# Mutating a minibinder against a Swt1-like HEPN domain

The target was a Swt1-like HEPN domain-containing protein from Bacillaceae.

Target sequence: MNTTEFMKEAYGVLYEIETGLRQYIELTMKTTYGVGWFIKAPLTMKYKPYTKHFDNFDYHELISMLRAYSCFDDIPKGVYSQLLMTVPTRNKIAHCKIVNEAEKVELQDTYKLLLKYISLPDEIIS

Starting minibinder: NDEELREELEDVAFWFDEAARELREAGARDASSYREIAEALIMAAPYFKSPIAREVHYNKLKQLLKSSGVLSDEEIEELLEEFRRVVQQ

In silico complex, binder last:
């Protein structure tokens, strides 16, 4: 596998993690706080209000939300820690720096772990 | 000060941009969704210290509710009165 193909695969895994996490957070927050959740949730917690759109939250900001609100308490601290460990790898990819095999495997393992909490296969044969 | 006012006016504008986005994503054309967003915007009102920013916030809320097409004048006035009450705390 050449470097370009390797980096495209690493980016693809990161894309799945980041978009999946964003979708999961948005759905969970809407369920908990309703329409207006982005305004209401920080005020309810007595946090500083958000000053940029949720679509513009960076990867580390999404990860931080998992510890900011009790609706995410079902996510183990170890999952949060493993997501944080991928931030340097994510930043390398964002700056077009080459990641190594261990960093790509870290992303793949993180994605597999995250899927246990943000979506499950639902294939039932009756 | 002038910098604090500028920041508060920017935050008010942001709140209403966010409200519009959430209504679009919900596919909301019903009274319930407009009331939910109005309650969130009312909850946000005491955050701003400037009388100017609070007046802009009030007027933008009034415009949002009047433009909804799904709230009666009575429902709109109830929400605007709640805004006034929350700001007076």
């Amino acid at each position: 596998m050449n470097t370009t193909e390797f980096m495209k695969e690493a980016y693809g895994v990161l894309y799945e993690i980041e978009t999946g996490l964003r979708q999961y957070i948005e759905l969970t927050m809407k369920t908990t706080y309703g329409v207006g959740w982005f305004i209401k949730a920080p005020l309810t917690m007595k946090y500083k209000p958000y000053t940029k759109h949720f679509d513009n939250f960076d990867y580390h900001e999404l990860i931080s939300m998992l510890r900011a609100y009790s609706c995410f308490d079902d996510i183990p601290k170890g999952v949060y820690s493993q997501l944080l460990m991928t931030v340097p790898t994510r930043n390398k990819i964002a700056h077009c720096k080459i990641v190594n095999e261990a960093e790509k495997v870290e992303l793949q393992d993180t994605y597999k772990l995250l899927l246990k909490y943000i979506s499950l296969p639902d294939e039932i044969i009756s | 000060n002038d910098e604090e006012l500028r920041e508060e006016l920017e935050d008010v504008a942001f709140w209403f941009d966010e409200a519009a986005r959430e209504l679009r994503e919900a596919g909301a054309r019903d009274a319930s969704s407009y009331r939910e967003i109005a309650e969130a915007l009312i909850m946000a009102a005491p955050y701003f210290k400037s009388p100017i920013a609070r007046e802009v916030h009030y007027n933008k809320l009034k415009q949002l509710l009047k433009s909804s097409g799904v709230l009666s004048d009575e429902e709109i006035e109830e929400l605007l009165e709640e805004f006034r009450r929350v700001v007076q705390q």

All structures and changes in binding described here were computed, not measured.

## Helix 1 and the target's His53

The first mutant carried D17E. Relative to the starting design, which served as the template, its predicted affinity was neither raised nor lowered. The binder's Asp17 only grazed the target's His53, and the longer glutamate did the same. The template was kept.

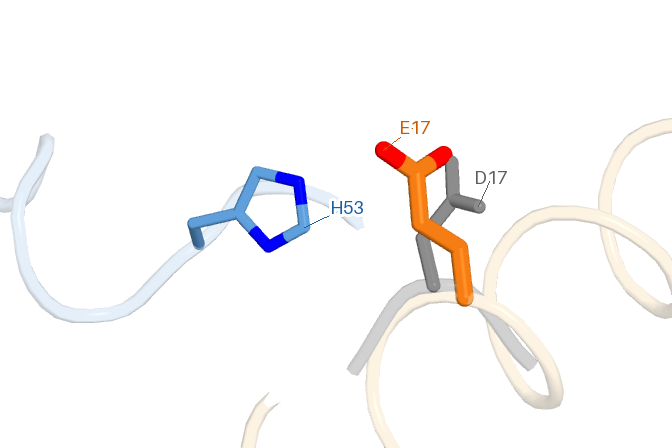
D17E beside the target's His53, with the old side chain in gray, the new one in orange and target residues in blue. These views use one predicted model apiece and draw its polar contacts as dashes; some don't hold up in repeat predictions, and the text doesn't count them.

The combination of F14Y, A40S and A44D was predicted to reduce affinity greatly. In the template, the binder's Phe14 lay against the target's Phe38, Tyr50, Thr51, Lys52 and His53. On helix 2, Ala40 met the target's Ile39 and Lys40, and Ala44 brushed its Ile39 and Leu43. The mutant could not be placed on the target reliably, so its contacts were unknown. Each mutation added a polar group that may have been costly to bury, but none could be blamed individually.

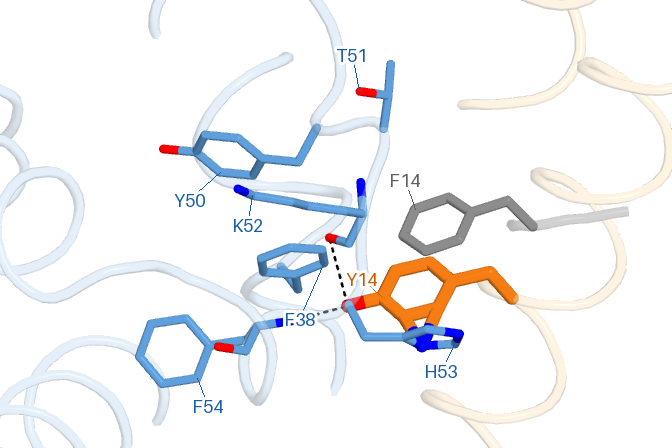
F14Y with the target's Phe38, Tyr50, Thr51, Lys52, His53 and Phe54.

## Around the target's Phe38 and Ile39

The L41S mutant was expected to bind more weakly than the template. Leu41, on helix 2, had rested against the target's Ile39, whereas serine made no lasting contact. The binder's Met43 also lost touch with the target's Thr44. A new salt bridge from the binder's Glu39 to the target's Lys40 apparently did not make up for the missing hydrophobic packing.

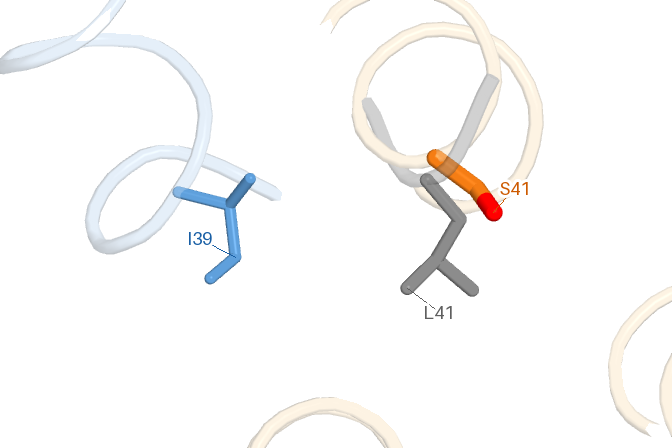
L41S and the target's Ile39.

With E18V, predicted binding improved. Glu18, on helix 1, had lain against the target's Phe38 and hydrogen-bonded to its His53. Valine gave up that bond but packed against both Phe38 and Ile39, while the binder's Asp17 took over as the hydrogen-bond partner of His53. A compact hydrocarbon probably suited this nonpolar patch better than a carboxylate, which is expensive to strip of water. This mutant became the template.

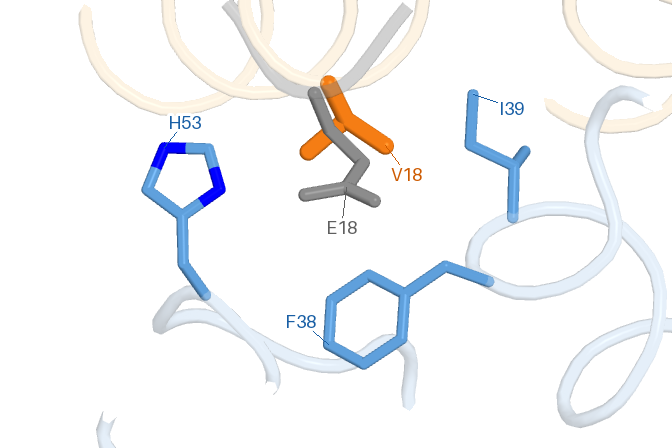
E18V with the target's Phe38, Ile39 and His53.

Together, D17R, V18E and A26L were a predicted loss for binding. Arg17 made no stable contact where aspartate had bonded to the target's His53. The restored Glu18 bonded to His53 again but left the target's Ile39. Leu26 packed against the target's Val35, which alanine had hardly reached. Undoing the valine likely contributed, given the previous mutant, although the mutations were not separated. The template stood.

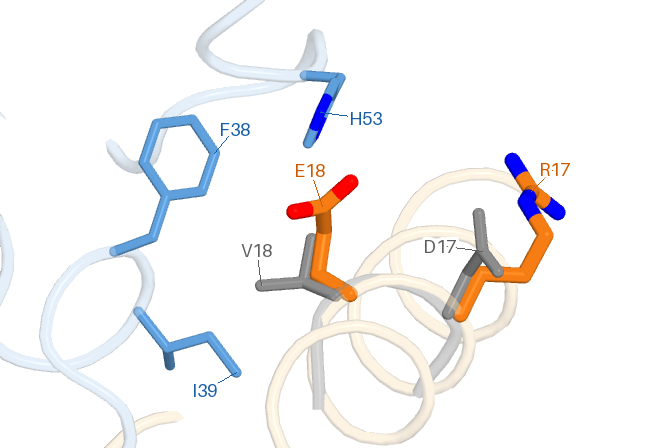
V18E and D17R with the target's Phe38, Ile39 and His53.

## The target's Val35 loop and the adjoining helix

For I37L with A44P, both on helix 2, the prediction was a neutral change. Leu37 covered the target's Val35 as isoleucine had, and Pro44 packed against the target's Leu43, which alanine had only brushed. Elsewhere, the binder's Trp15 reached the target's Ile39, while its Glu22 lost hydrogen bonds to the backbone of the target's Trp37 and Phe38. Gains and losses may have cancelled, and neither mutation was carried forward.

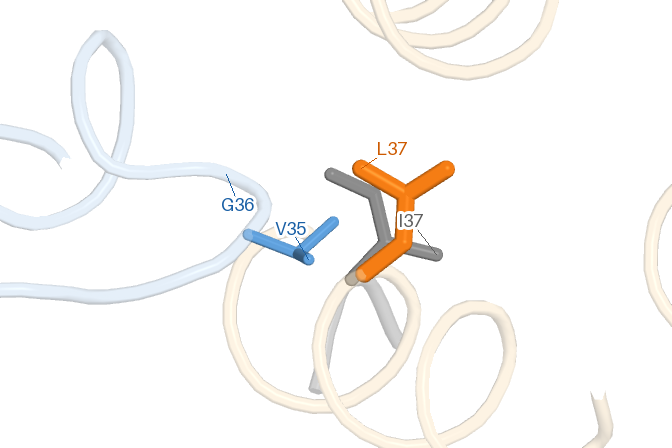
I37L with the target's Val35 and Gly36.

Next came V18F, which lowered the predicted affinity relative to the template. Phenylalanine kept valine's contacts with the target's Phe38 and Ile39 and extended to its Gly36. The binder's Glu22 lost its bonds to the backbone of the target's Gly36 and Trp37, and instead sat near the target's Lys30 and Glu26. The ring may have crowded the loop. Since valine outperformed both glutamate and phenylalanine, position 18 seemed to favor a side chain that was small as well as nonpolar.

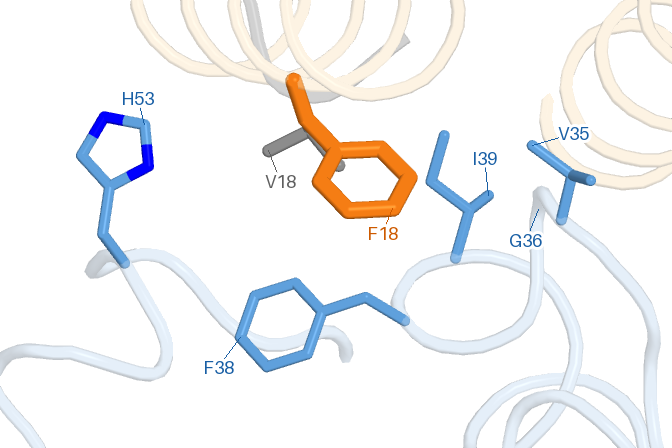
V18F with the target's Val35, Gly36, Phe38, Ile39 and His53.

L23Y, compared with the template, was predicted to reduce affinity. Leu23, on helix 1, had only skimmed the target's Val35, and tyrosine found no steady partner. The binder's Glu22 again let go of the target's Gly36 and Trp37. The bulkier ring might have disturbed the binder's own packing, but the contacts gave no clear explanation.

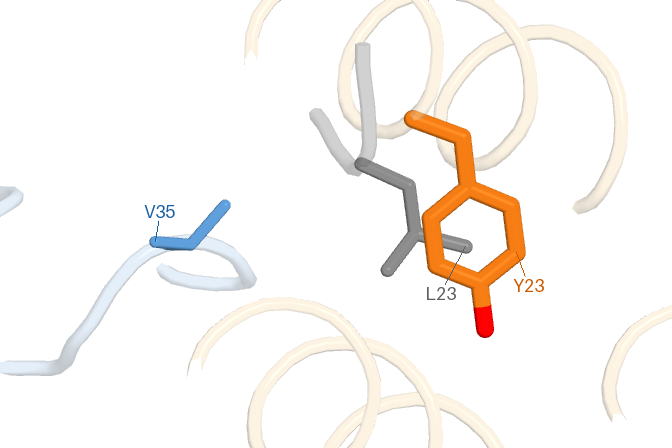
L23Y and the target's Val35.

The mutant carrying I37M and M43F was expected to bind more tightly than the template. The flexible Met37 touched the target's Gly36 as well as Val35. Phe43 kept methionine's contacts with the target's Lys40 and Leu43 and added Thr44, and the binder's Trp15 gained the target's Ile39 and Leu43. Broader nonpolar packing plausibly outweighed the loss of a salt bridge from the binder's Arg21 to the target's Asp55, and of Glu22's bond to the target's Gly36. Credit could not be divided between the mutations, and both entered the template.

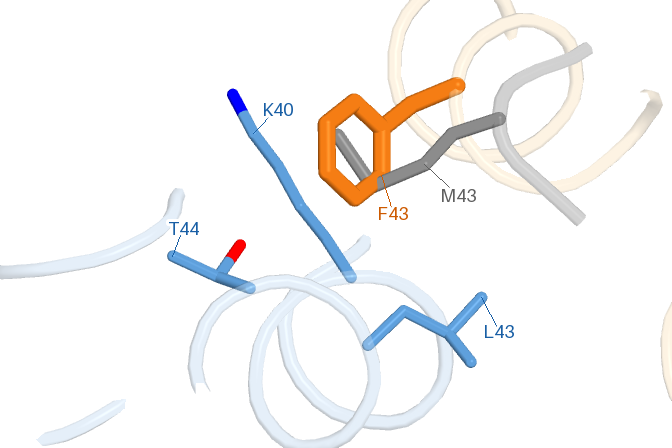
M43F with the target's Lys40, Leu43 and Thr44.

## The ends of helix 1 and the face of helix 2

With D11E, D17Q and A40P, predicted binding suffered badly. Glu11 lost aspartate's faint contact with the target's Thr51, and Gln17 only grazed the target's His53, where aspartate had formed a hydrogen bond. Pro40 sat against the target's Gly36, as alanine had in this template. Proline lacks the amide hydrogen that a helix normally uses, so it may have strained helix 2, but the lost bond to His53 could also have mattered. The template was retained.

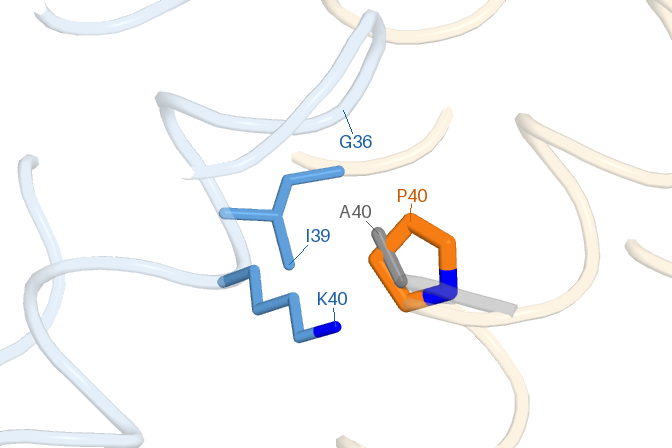
A40P with the target's Gly36, Ile39 and Lys40.

D11L, A26E and A38G together were a predicted gain for binding. Leu11 packed against the target's Pro49, a natural partner for a hydrocarbon side chain, where aspartate had merely brushed Thr51. The binder's Ala26 had made no steady contact, but glutamate there formed a salt bridge with the target's Lys30 and leaned on its Val35. Neither alanine nor glycine at binder position 38 engaged the target. The new contacts on helix 1 were the likeliest source of the gain, though neither was tested alone. All three mutations passed into the template.

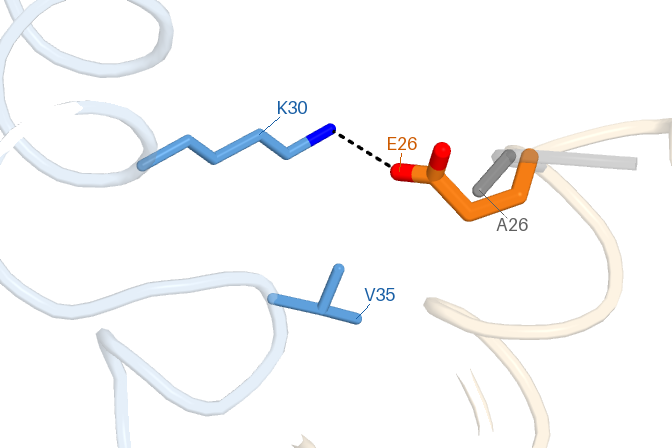
A26E with the target's Lys30 and Val35.

The forecast for E36S was a neutral change. Like glutamate, serine at this helix 2 position touched the target's Val35 and hydrogen-bonded to its backbone, suggesting that neither length nor charge was needed. The binder's Glu22 traded its salt bridge with the target's Lys30 for backbone bonds to the target's Gly36 and Phe38. The template kept Glu36.

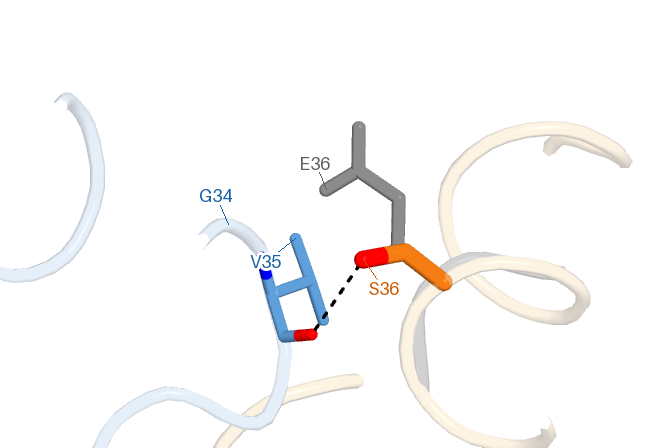
E36S with the target's Gly34 and Val35.

Another mutant paired E26L with A40H, and its predicted affinity was lower than the template's. Leu26 still touched the target's Val35 but could not form a salt bridge with Lys30, and the binder's Glu22 lost its bridge to that lysine too. His40 replaced alanine's contact with the target's Gly36 by hydrogen bonds to the target's Lys40 and the Val35 backbone. The binder's Leu41, however, came away from the target's Ile39. Lost charge pairing, crowding by histidine, or both may have outweighed the new bonds.

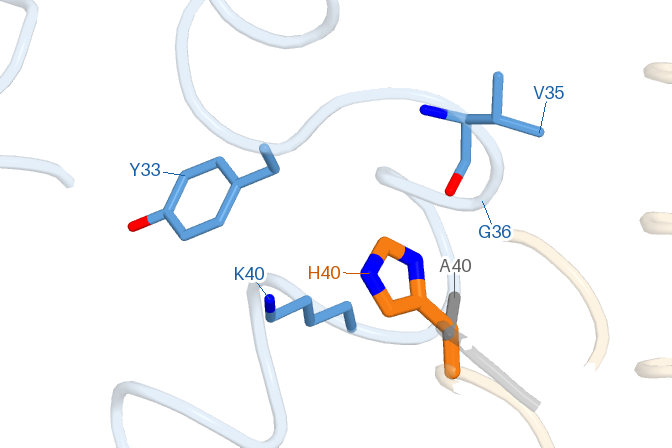
A40H with the target's Tyr33, Val35, Gly36 and Lys40.

## The target's Leu43 and the polar contacts of helix 1

D17L, E25K and F43I, taken together, were predicted to reduce affinity sharply. No dependable binding mode emerged, so only the old contacts could be read. Leucine could not supply Asp17's hydrogen bond to the target's His53, and isoleucine offered less surface than Phe43 had spread over the target's Lys40, Leu43 and Thr44. The binder's Glu25 had sat near the target's acidic Glu26 and Asp55, so lysine looked sensible on charge alone, but any benefit was hidden in this combination.

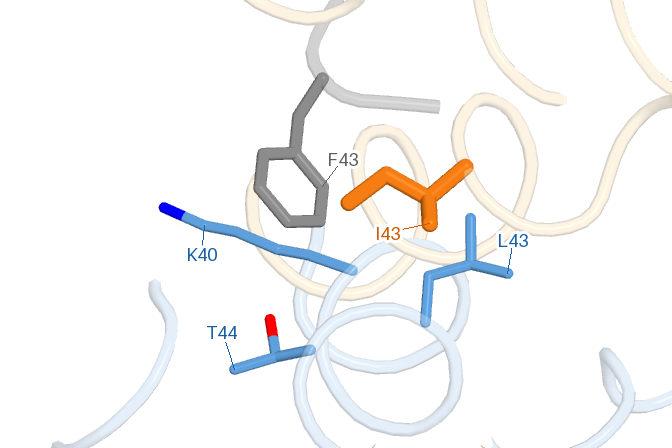
F43I, with the mutant laid onto the template's pose, beside the target's Lys40, Leu43 and Thr44.

The A44R mutant was expected to bind far more weakly than the template. Alanine had just brushed the target's Ile39 and Leu43, whereas arginine pressed against both and reached Pro49. Meanwhile, the binder's Leu11 lost the target's Pro49, and its Trp15 lost the target's Leu43. A long, charged side chain probably intruded on this nonpolar patch and displaced better partners. That fitted the earlier mutants, in which compact proline was tolerated here and aspartate was part of a large predicted loss.

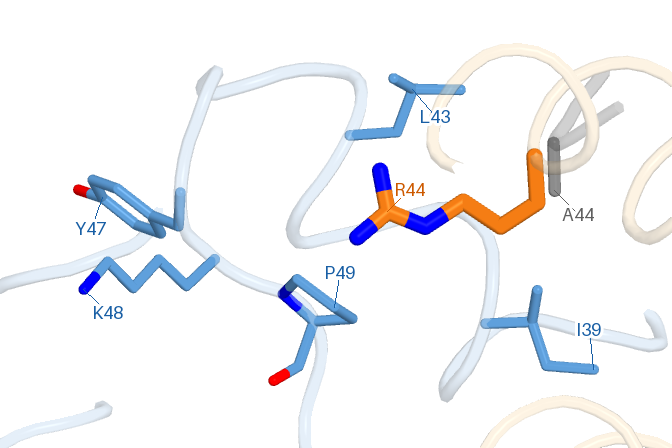
A44R with the target's Ile39, Leu43, Tyr47, Lys48 and Pro49.

With D17N, E22I and M37A, predicted binding fell steeply, and the model could not settle on a placement. In the template, Asp17 bonded to the target's His53, Glu22 paired with its Lys30, and Met37 covered its Val35 and Gly36. The mutations removed both charges and most of the side chain at position 37, but their separate costs remained unknown. The template was unchanged.

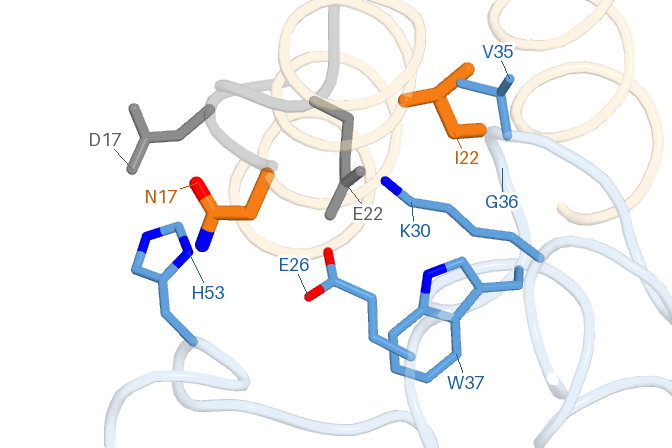
D17N and E22I, with the mutant laid onto the template's pose, beside the target's Glu26, Lys30, Val35, Gly36, Trp37 and His53.

## What the target favored

The best design carried D11L, E18V, A26E, I37M, A38G and M43F. It was predicted to bind far better than the starting minibinder, and its interface was modelled with confidence.

Final minibinder: NDEELREELELVAFWFDVAARELREEGARDASSYREMGEALIFAAPYFKSPIAREVHYNKLKQLLKSSGVLSDEEIEELLEEFRRVVQQ

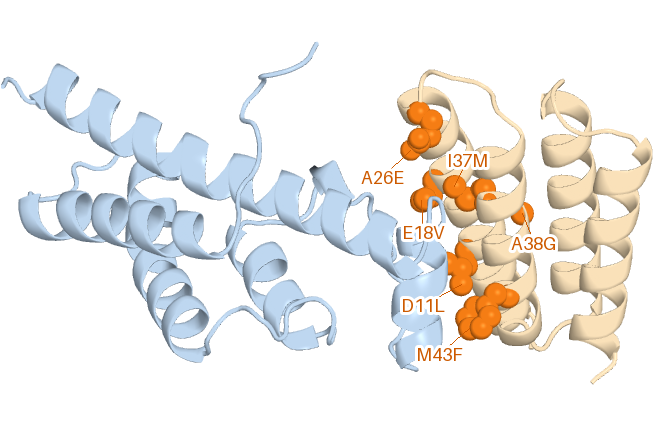
The final complex, with the target in pale blue, the binder in pale orange and side chains that differ from the start as orange spheres.

The predictions favored nonpolar coverage of the target's Phe38, Ile39, Leu43 and Pro49. The clearest preferences, from single mutations, were for a small hydrophobic residue at binder position 18, leucine over serine at 41, and alanine over arginine at 44. The binder's aromatic Phe14, Trp15 and Tyr47 also carried this surface, though they were never varied alone. Leu11, Met37 and Phe43 extended the packing and were favored as parts of combinations.

Around that patch, the models favored acidic binder residues at 22 and 26 facing the target's Lys30, and Asp17 with Arg21 bonding to its His53, although their individual contributions were not established. Position 36 accepted either glutamate or serine against the target's Val35 backbone.

The predictions argued against aromatic bulk at binder positions 18 and 23, and against a long, charged side chain at 44. Alanine was the safest choice at 40, since every replacement appeared in a mutant predicted to bind more weakly, though always alongside other mutations.